Refining an antibody against a UPF0033 domain protein

Our target is a UPF0033 domain-containing protein from a SAR202 cluster bacterium.

Target sequence: MELDVRGEICPYPMMKAVDAMKQLKGSDSVVVITDHAPCLDTIPPQAGRFGYTCEIEESGGAEWTIKLIPNGGVS

Starting antibody Fv, each chain numbered sequentially: VH: EVQLVQSGGGLVKPGGSLRLSCAASGITFSNKGMSWVRQAPGKGLEWVSVILGGGSTNYADSVKGRFTISRDNSKNTLYLQMNSLRAEDTAVYYCARNEFSEDGGLSFGYWGQGTLVTVSS VL: DIQMTQSPSSLSASVGDRVTITCRASQSSIFKPNWYQQKPGKAPKLLIYAASKLQSGVPSRFSGSGSETEFTLTISSLHPDDFATYYCQQFDVLGRATFGQGTKVEIK

Computed backbone of the complex, before any changes:
Amino acid sequence: MELDVRGEICPYPMMKAVDAMKQLKGSDSVVVITDHAPCLDTIPPQAGRFGYTCEIEESGGAEWTIKLIPNGGVS
Amino acid sequence: EVQLVQSGGGLVKPGGSLRLSCAASGITFSNKGMSWVRQAPGKGLEWVSVILGGGSTNYADSVKGRFTISRDNSKNTLYLQMNSLRAEDTAVYYCARNEFSEDGGLSFGYWGQGTLVTVSS
Amino acid sequence: DIQMTQSPSSLSASVGDRVTITCRASQSSIFKPNWYQQKPGKAPKLLIYAASKLQSGVPSRFSGSGSETEFTLTISSLHPDDFATYYCQQFDVLGRATFGQGTKVEIK
Repeated sequence: MELDVRGEICPYPMMKAVDAMKQLKGSDSVVVITDHAPCLDTIPPQAGRFGYTCEIEESGGAEWTIKLIPNGGVS
Repeated sequence: EVQLVQSGGGLVKPGGSLRLSCAASGITFSNKGMSWVRQAPGKGLEWVSVILGGGSTNYADSVKGRFTISRDNSKNTLYLQMNSLRAEDTAVYYCARNEFSEDGGLSFGYWGQGTLVTVSS
Repeated sequence: DIQMTQSPSSLSASVGDRVTITCRASQSSIFKPNWYQQKPGKAPKLLIYAASKLQSGVPSRFSGSGSETEFTLTISSLHPDDFATYYCQQFDVLGRATFGQGTKVEIK
């Protein structure tokens, strides 16, 4: 599942990411695309609560991709 | 300084329509969550609707399909369009701005003065 | 769908009394509850946010505590200005709000 939240500010990107993880229940990954740097601090702490791990990639130009991956993995 | 000024209330017959307005000043309105909360005479607070900072909307089941929340960022104004009004919609309606703090809290930090809507034959 | 249950629904107290109001949520949320004060004919006023954080300009006699699904509002020494109705409130992940039914604090 991909969430493009560029242009959004706290807490709304985090709320969308949490809602997605709750809906999917580990059946798929969640990829969050953001240009709001505080998302790097607000989203990762939520991943563990829902059985996900978190990987962050910088896309350049003050954009980031936050990958939320189920602990049981998705291939 | 943030100020929320409401207008648009009044007396209407069942089945009628009203549009409530809430004008914000002293802040940028866009990217913020805004809500309507109502209070029937002698009763507690009841949340009605929200428009989130990302533009998503949600409604209480009691108003879903009859009420529409919207905003006009160029006028810094929040609206509640109320259609198919019922006697049980009689209440004081408040607009409120969602506030997110650095501490991770989400709350209703600013409130309008309230607007009375009376639905009566 | 979060339900908020306050107790008591009303109480009588004297100036100087310690007052405690309890709120229970049917489930936890990523957002901790808030507390509001409302006087007749006025809009609600935020007192406590995130369960325990004091809003700017609110007297230090107000405090909040609690965890998971049980939360309390305490007034350490009641002032004449504190006779009002108090509400707890919580947001879910979709930004939907739920209020407790309110607690009216009256002069004994």

All the structures and binding changes here are computational predictions, and none has been checked by measurement.

We begin with the heavy G53A + light I30P variant, which we drop: it is predicted to bind far worse than the starting design. Light I30, in CDR-L1, normally rests against the target's M14 and V18, while heavy G53, in CDR-H2, only grazes target Y12. The variant has no reliable pose to inspect. Adding a proline or losing a glycine could each distort a loop, so we cannot say which is responsible.

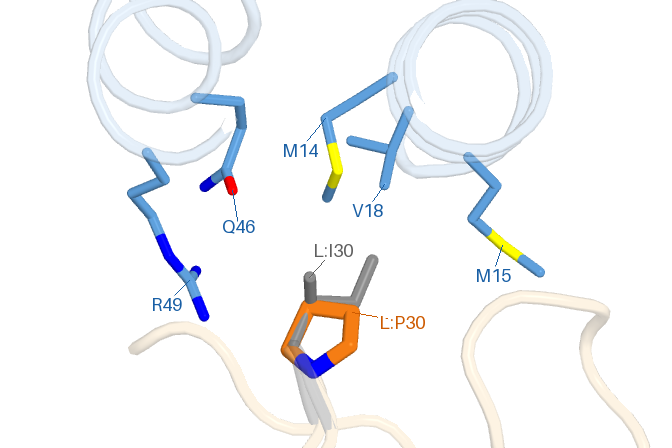
Light I30P, overlaid on the earlier pose near target M14, M15, V18, Q46 and R49, with the old side chain gray, the new one orange and target residues blue. Each close-up shows one of several predicted models, with close polar atoms joined by dashes; the text counts only contacts that most of the models share.

Following heavy K32Y, the target is expected to be bound far more weakly than by the current lead, still our starting design. This CDR-H1 lysine only brushes the target's I9 and Y12. With tyrosine there, the model finds no convincing arrangement, and such faint contacts do not explain why.

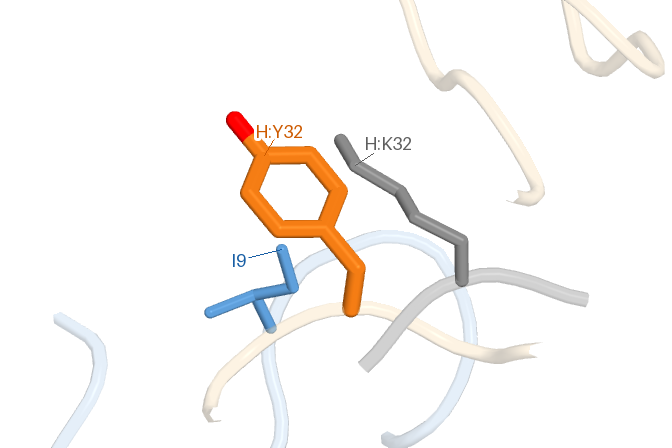
Heavy K32Y beside target I9.

Now heavy K32Y + light V93W: predicted binding goes up, and the pair becomes the current lead. Heavy Y32 hardly meets the target. In CDR-L3, however, light V93 lay against target M15, V18 and D19, and tryptophan now covers V18, D19 and K22 and hydrogen bonds to D19. Its broad ring and NH donor seem well suited to a helix face mixing greasy and charged residues. Since K32Y alone fared badly, the comparison points to V93W.

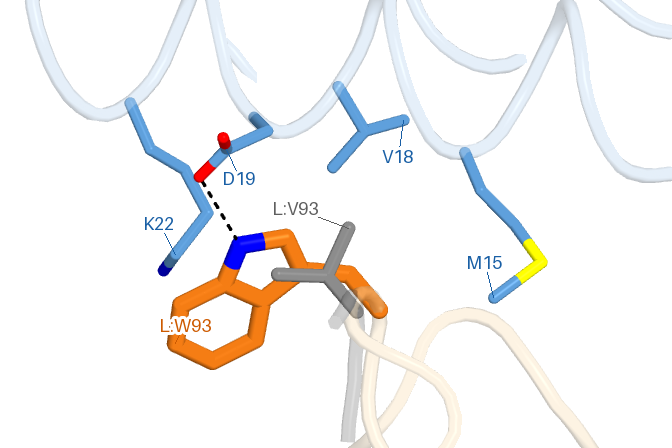
Light V93W with target M15, V18, D19 and K22.

The heavy L52T + light K53R variant is one to drop, with weaker modelled binding than the current lead. Heavy L52, in CDR-H2, sits against target Y12 and M15. Threonine keeps Y12 and hydrogen bonds to target E8, as do heavy G54 and S56, while the backbone bond from heavy G33 to Y12 disappears. Light 53 makes no lasting contact either way. Perhaps a polar residue at heavy 52 draws the loop toward E8 unprofitably, though the mutations are not separated. New hydrogen bonds need not mean a better design.

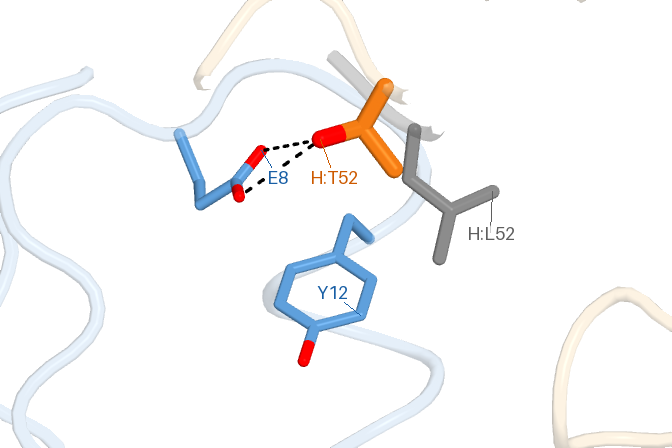
Heavy L52T near target E8 and Y12, with the old binder overlaid on the new pose.

With heavy G33E + light F31L, we expect much poorer binding than with the current lead. Heavy G33 supplies that backbone bond to target Y12, and light F31 lies across target P11, M14 and M15. No dependable pose emerges. Glutamate may crowd the tyrosine, or leucine may cover the hydrophobic patch less well than a ring.

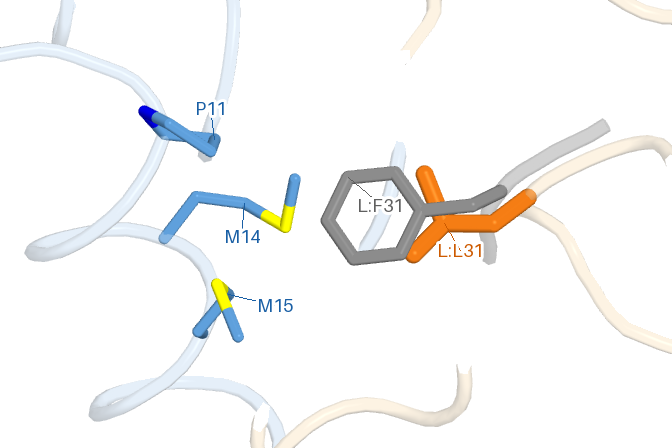
Light F31L, overlaid on the earlier pose, with target P11, M14 and M15.

Consider light G95A: computed binding falls sharply. This CDR-L3 glycine only skims target M15, yet one added methyl group leaves us without a credible pose. The loop may need glycine's backbone freedom, or there may simply be no room.

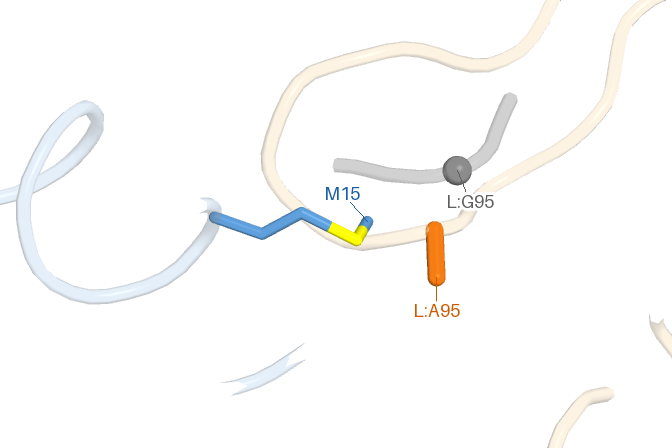
Light G95A beside target M15.

The heavy L52F variant brings no predicted gain or loss, so we keep leucine. Phenylalanine meets the same target residues, Y12 and M15. Around it, heavy S56 picks up target E8 and Y12, and heavy F100 reaches T42, while heavy N31 loses I9, heavy G33 loses its bond to Y12, and light I30 loses M14. These exchanges apparently balance out.

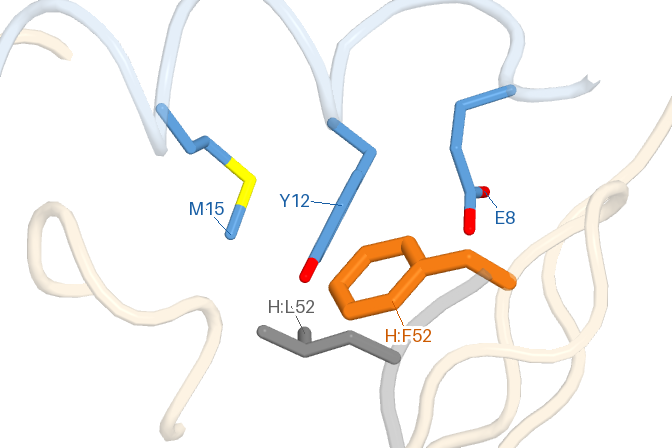
Heavy L52F with target E8, Y12 and M15.

Following heavy G54L + light L94G, binding is predicted to be far weaker than the current lead's. Heavy G54 lies just within reach of target E8, Y12 and K16, and light L94 leans on target D19. We have put bulk into one loop and stripped it from another, and without a trustworthy pose either could be the cause.

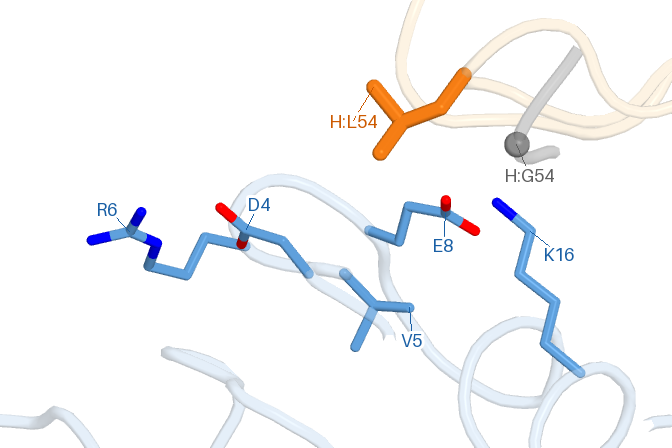
Heavy G54L near target D4, V5, R6, E8 and K16.

Turning to heavy F100W, modelled binding goes up, and we carry the mutation forward. In CDR-H3, phenylalanine rests on the target's loop residues C10 and P11. Tryptophan retains both and extends to T42. Aromatic rings stack well against proline, and the larger ring may cover a little more surface.

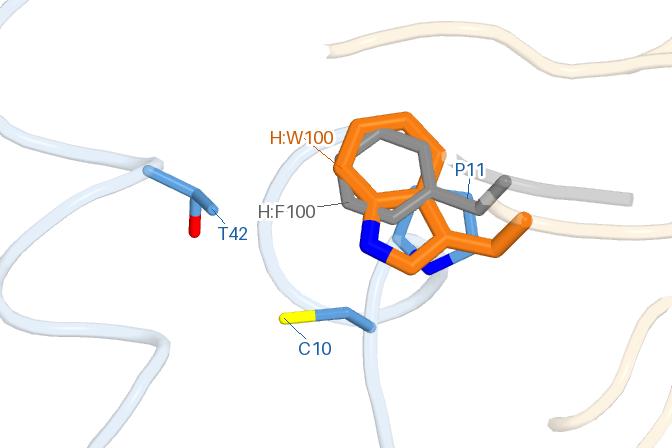
Heavy F100W with target C10, P11 and T42.

The heavy S56D + heavy N98H variant is a keeper, predicted to bind better, and becomes the current lead. Heavy 56 remains on the fringe of target K16, despite its new negative charge. Heavy N98, in CDR-H3, scarcely reached target Y12, whereas histidine both presses against it and hydrogen bonds to it. A polar ring is a natural partner for tyrosine, making histidine the likelier contributor, although this trial alone cannot establish that.

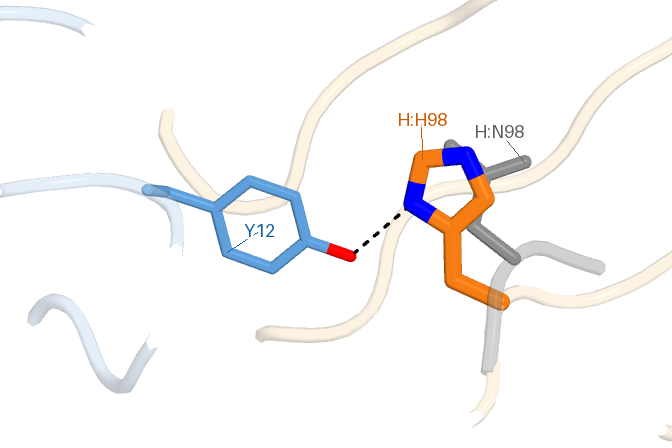
Heavy N98H beside target Y12.

After the reversion heavy W100F, the target should be bound about as well as by the current lead, according to the model, so tryptophan stays. Here tryptophan contacts only target C10 and P11, and it is phenylalanine that also reaches T42. That contact is therefore no signature of tryptophan, whose earlier advantage may depend on its surroundings.

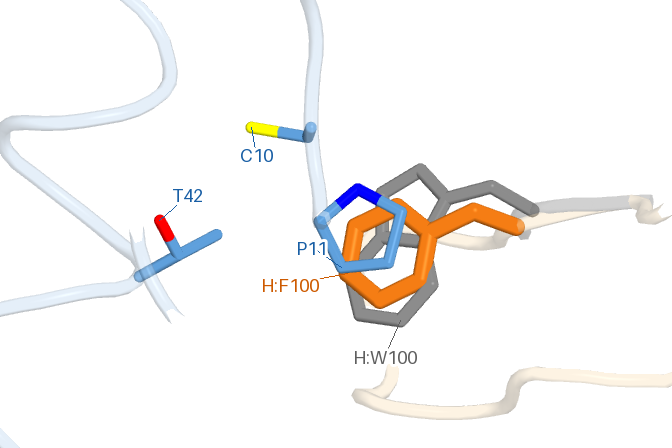
Heavy W100F with target C10, P11 and T42.

Next, heavy N31A + light I30A: predicted binding goes down. Heavy 31 still touches target I9 as alanine. Light I30, though, was spanning target M14, V18, Q46 and F50, and alanine holds none of them. Light W93 also shifts toward M14 and M15, giving up its packing and hydrogen bond with D19. Emptying the isoleucine's largely hydrophobic niche is the more plausible cause, though it is not tested alone.

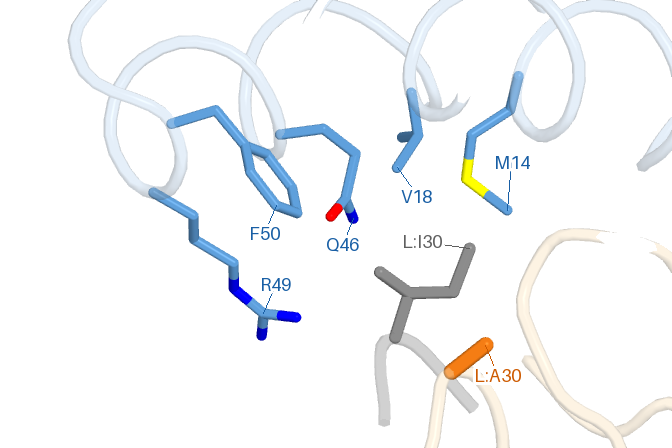
Light I30A with target M14, V18, Q46, R49 and F50.

The heavy L52V variant is computed to neither gain nor lose, and leucine remains. The shorter valine lets go of target M15 but stays against Y12, so the M15 contact looks dispensable here. Valine is about the size of threonine, which hints that polarity mattered more than size in the L52T pair.

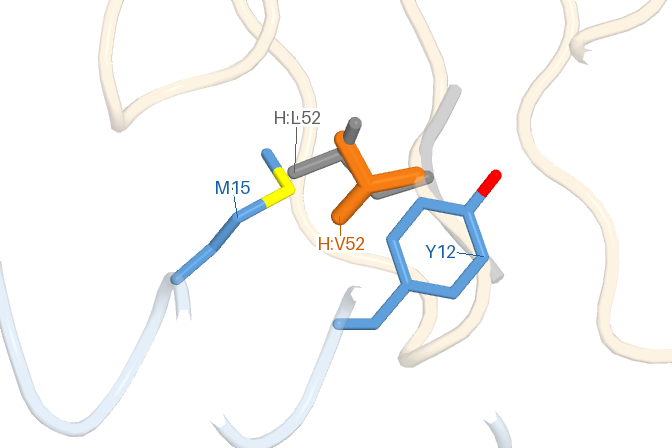
Heavy L52V with target Y12 and M15.

Following light S28A, we expect binding on a par with the current lead, which we retain. This CDR-L1 serine has only a glancing contact with target R49, and alanine has no persistent contact at all. The hydroxyl seems to contribute little.

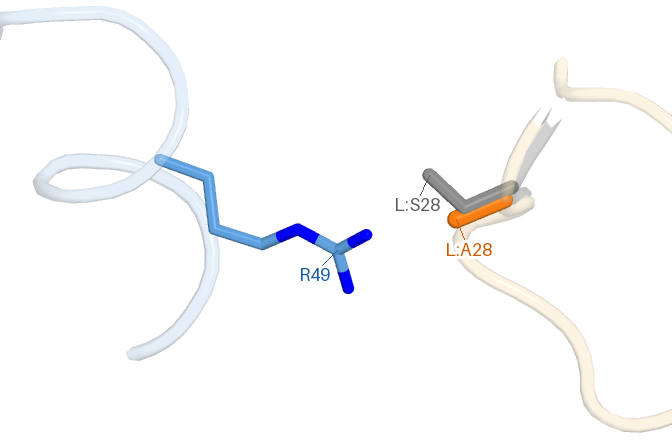
Light S28A near target R49.

For heavy G54N + light F31K, modelled binding drops steeply, and no pose is reliable. Heavy G54 was just skirting target E8 and Y12. Lysine replaces the light F31 ring on target P11, M14 and M15, and burying a charge there would probably be costly. Still, both positions have only been changed in pairs, so neither can take the blame alone.

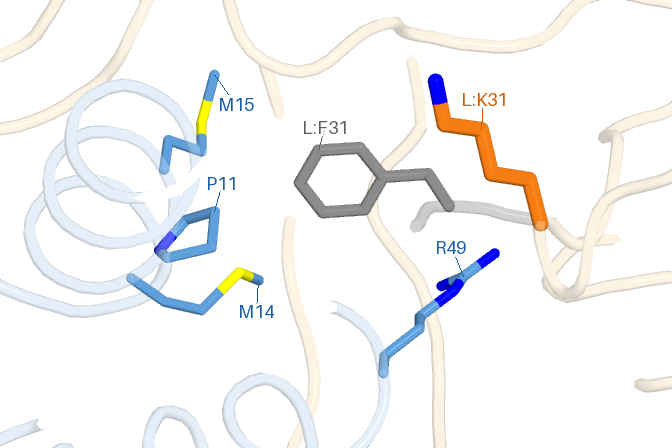
Light F31K, overlaid on the earlier pose, with target P11, M14, M15 and R49.

The heavy D56S variant shows no predicted gain or loss, and aspartate stays. Both residues sit at the very edge of target K16. Because this undoes half of an earlier pair at no evident cost, it supports heavy N98H as the source of that gain.

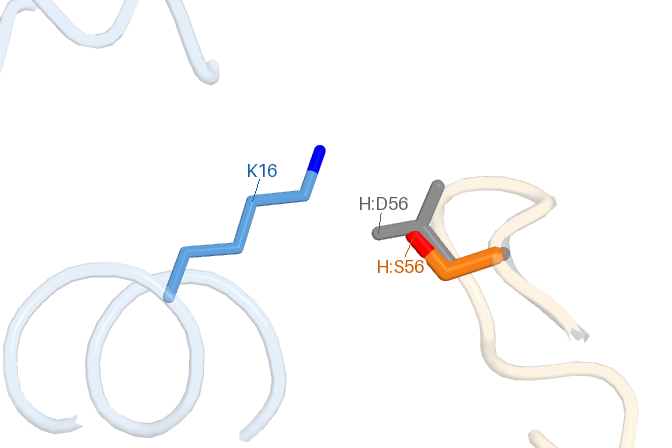
Heavy D56S near target K16.

Following light S29V + light L94F, the target is predicted to be bound far worse than by the current lead. Light S29 makes a backbone hydrogen bond to target R49, which valine reduces to a passing touch. Light F94 still rests on target D19, but its neighbor W93 loses the hydrogen bond to that residue. The bulkier side chains may displace both loops, and we cannot divide the cost between them.

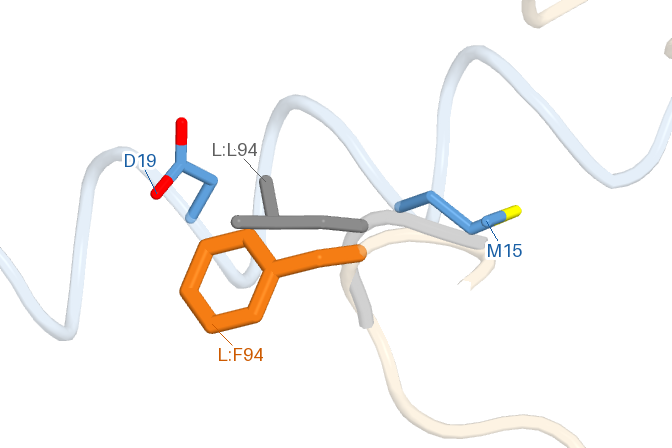
Light L94F with target M15 and D19.

Our best design thus carries heavy K32Y + heavy S56D + heavy N98H + heavy F100W + light V93W. It is predicted to bind far better than the start, with a confidently modelled interface.

Its sequence: VH: EVQLVQSGGGLVKPGGSLRLSCAASGITFSNYGMSWVRQAPGKGLEWVSVILGGGDTNYADSVKGRFTISRDNSKNTLYLQMNSLRAEDTAVYYCARHEWSEDGGLSFGYWGQGTLVTVSS VL: DIQMTQSPSSLSASVGDRVTITCRASQSSIFKPNWYQQKPGKAPKLLIYAASKLQSGVPSRFSGSGSETEFTLTISSLHPDDFATYYCQQFDWLGRATFGQGTKVEIK

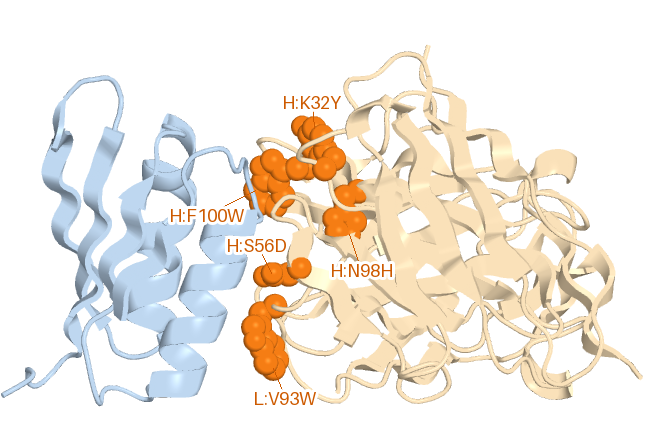
The final complex, with the target pale blue, the binder pale orange and side chains that differ from the start as orange spheres.

So what does this target want? The predictions favor tryptophan at light 93, covering target V18, D19 and K22 and donating a hydrogen bond to D19. They favor histidine at heavy 98 against target Y12, with a nonpolar residue at heavy 52, where leucine, valine and phenylalanine all serve. Target C10 and P11 suit an aromatic at heavy 100, with no consistent advantage for tryptophan over phenylalanine. Paired trials suggest preserving hydrophobic light I30 and F31 over the patch around target M14, along with light S29 by R49 and light L94 by D19.

Heavy 56 and light 28 tolerate the small changes tried. The predictions discourage heavy K32Y without light V93W, a polar residue at heavy 52, and replacing the loop glycines, directly for light G95 and more tentatively for heavy G33, G53 and G54.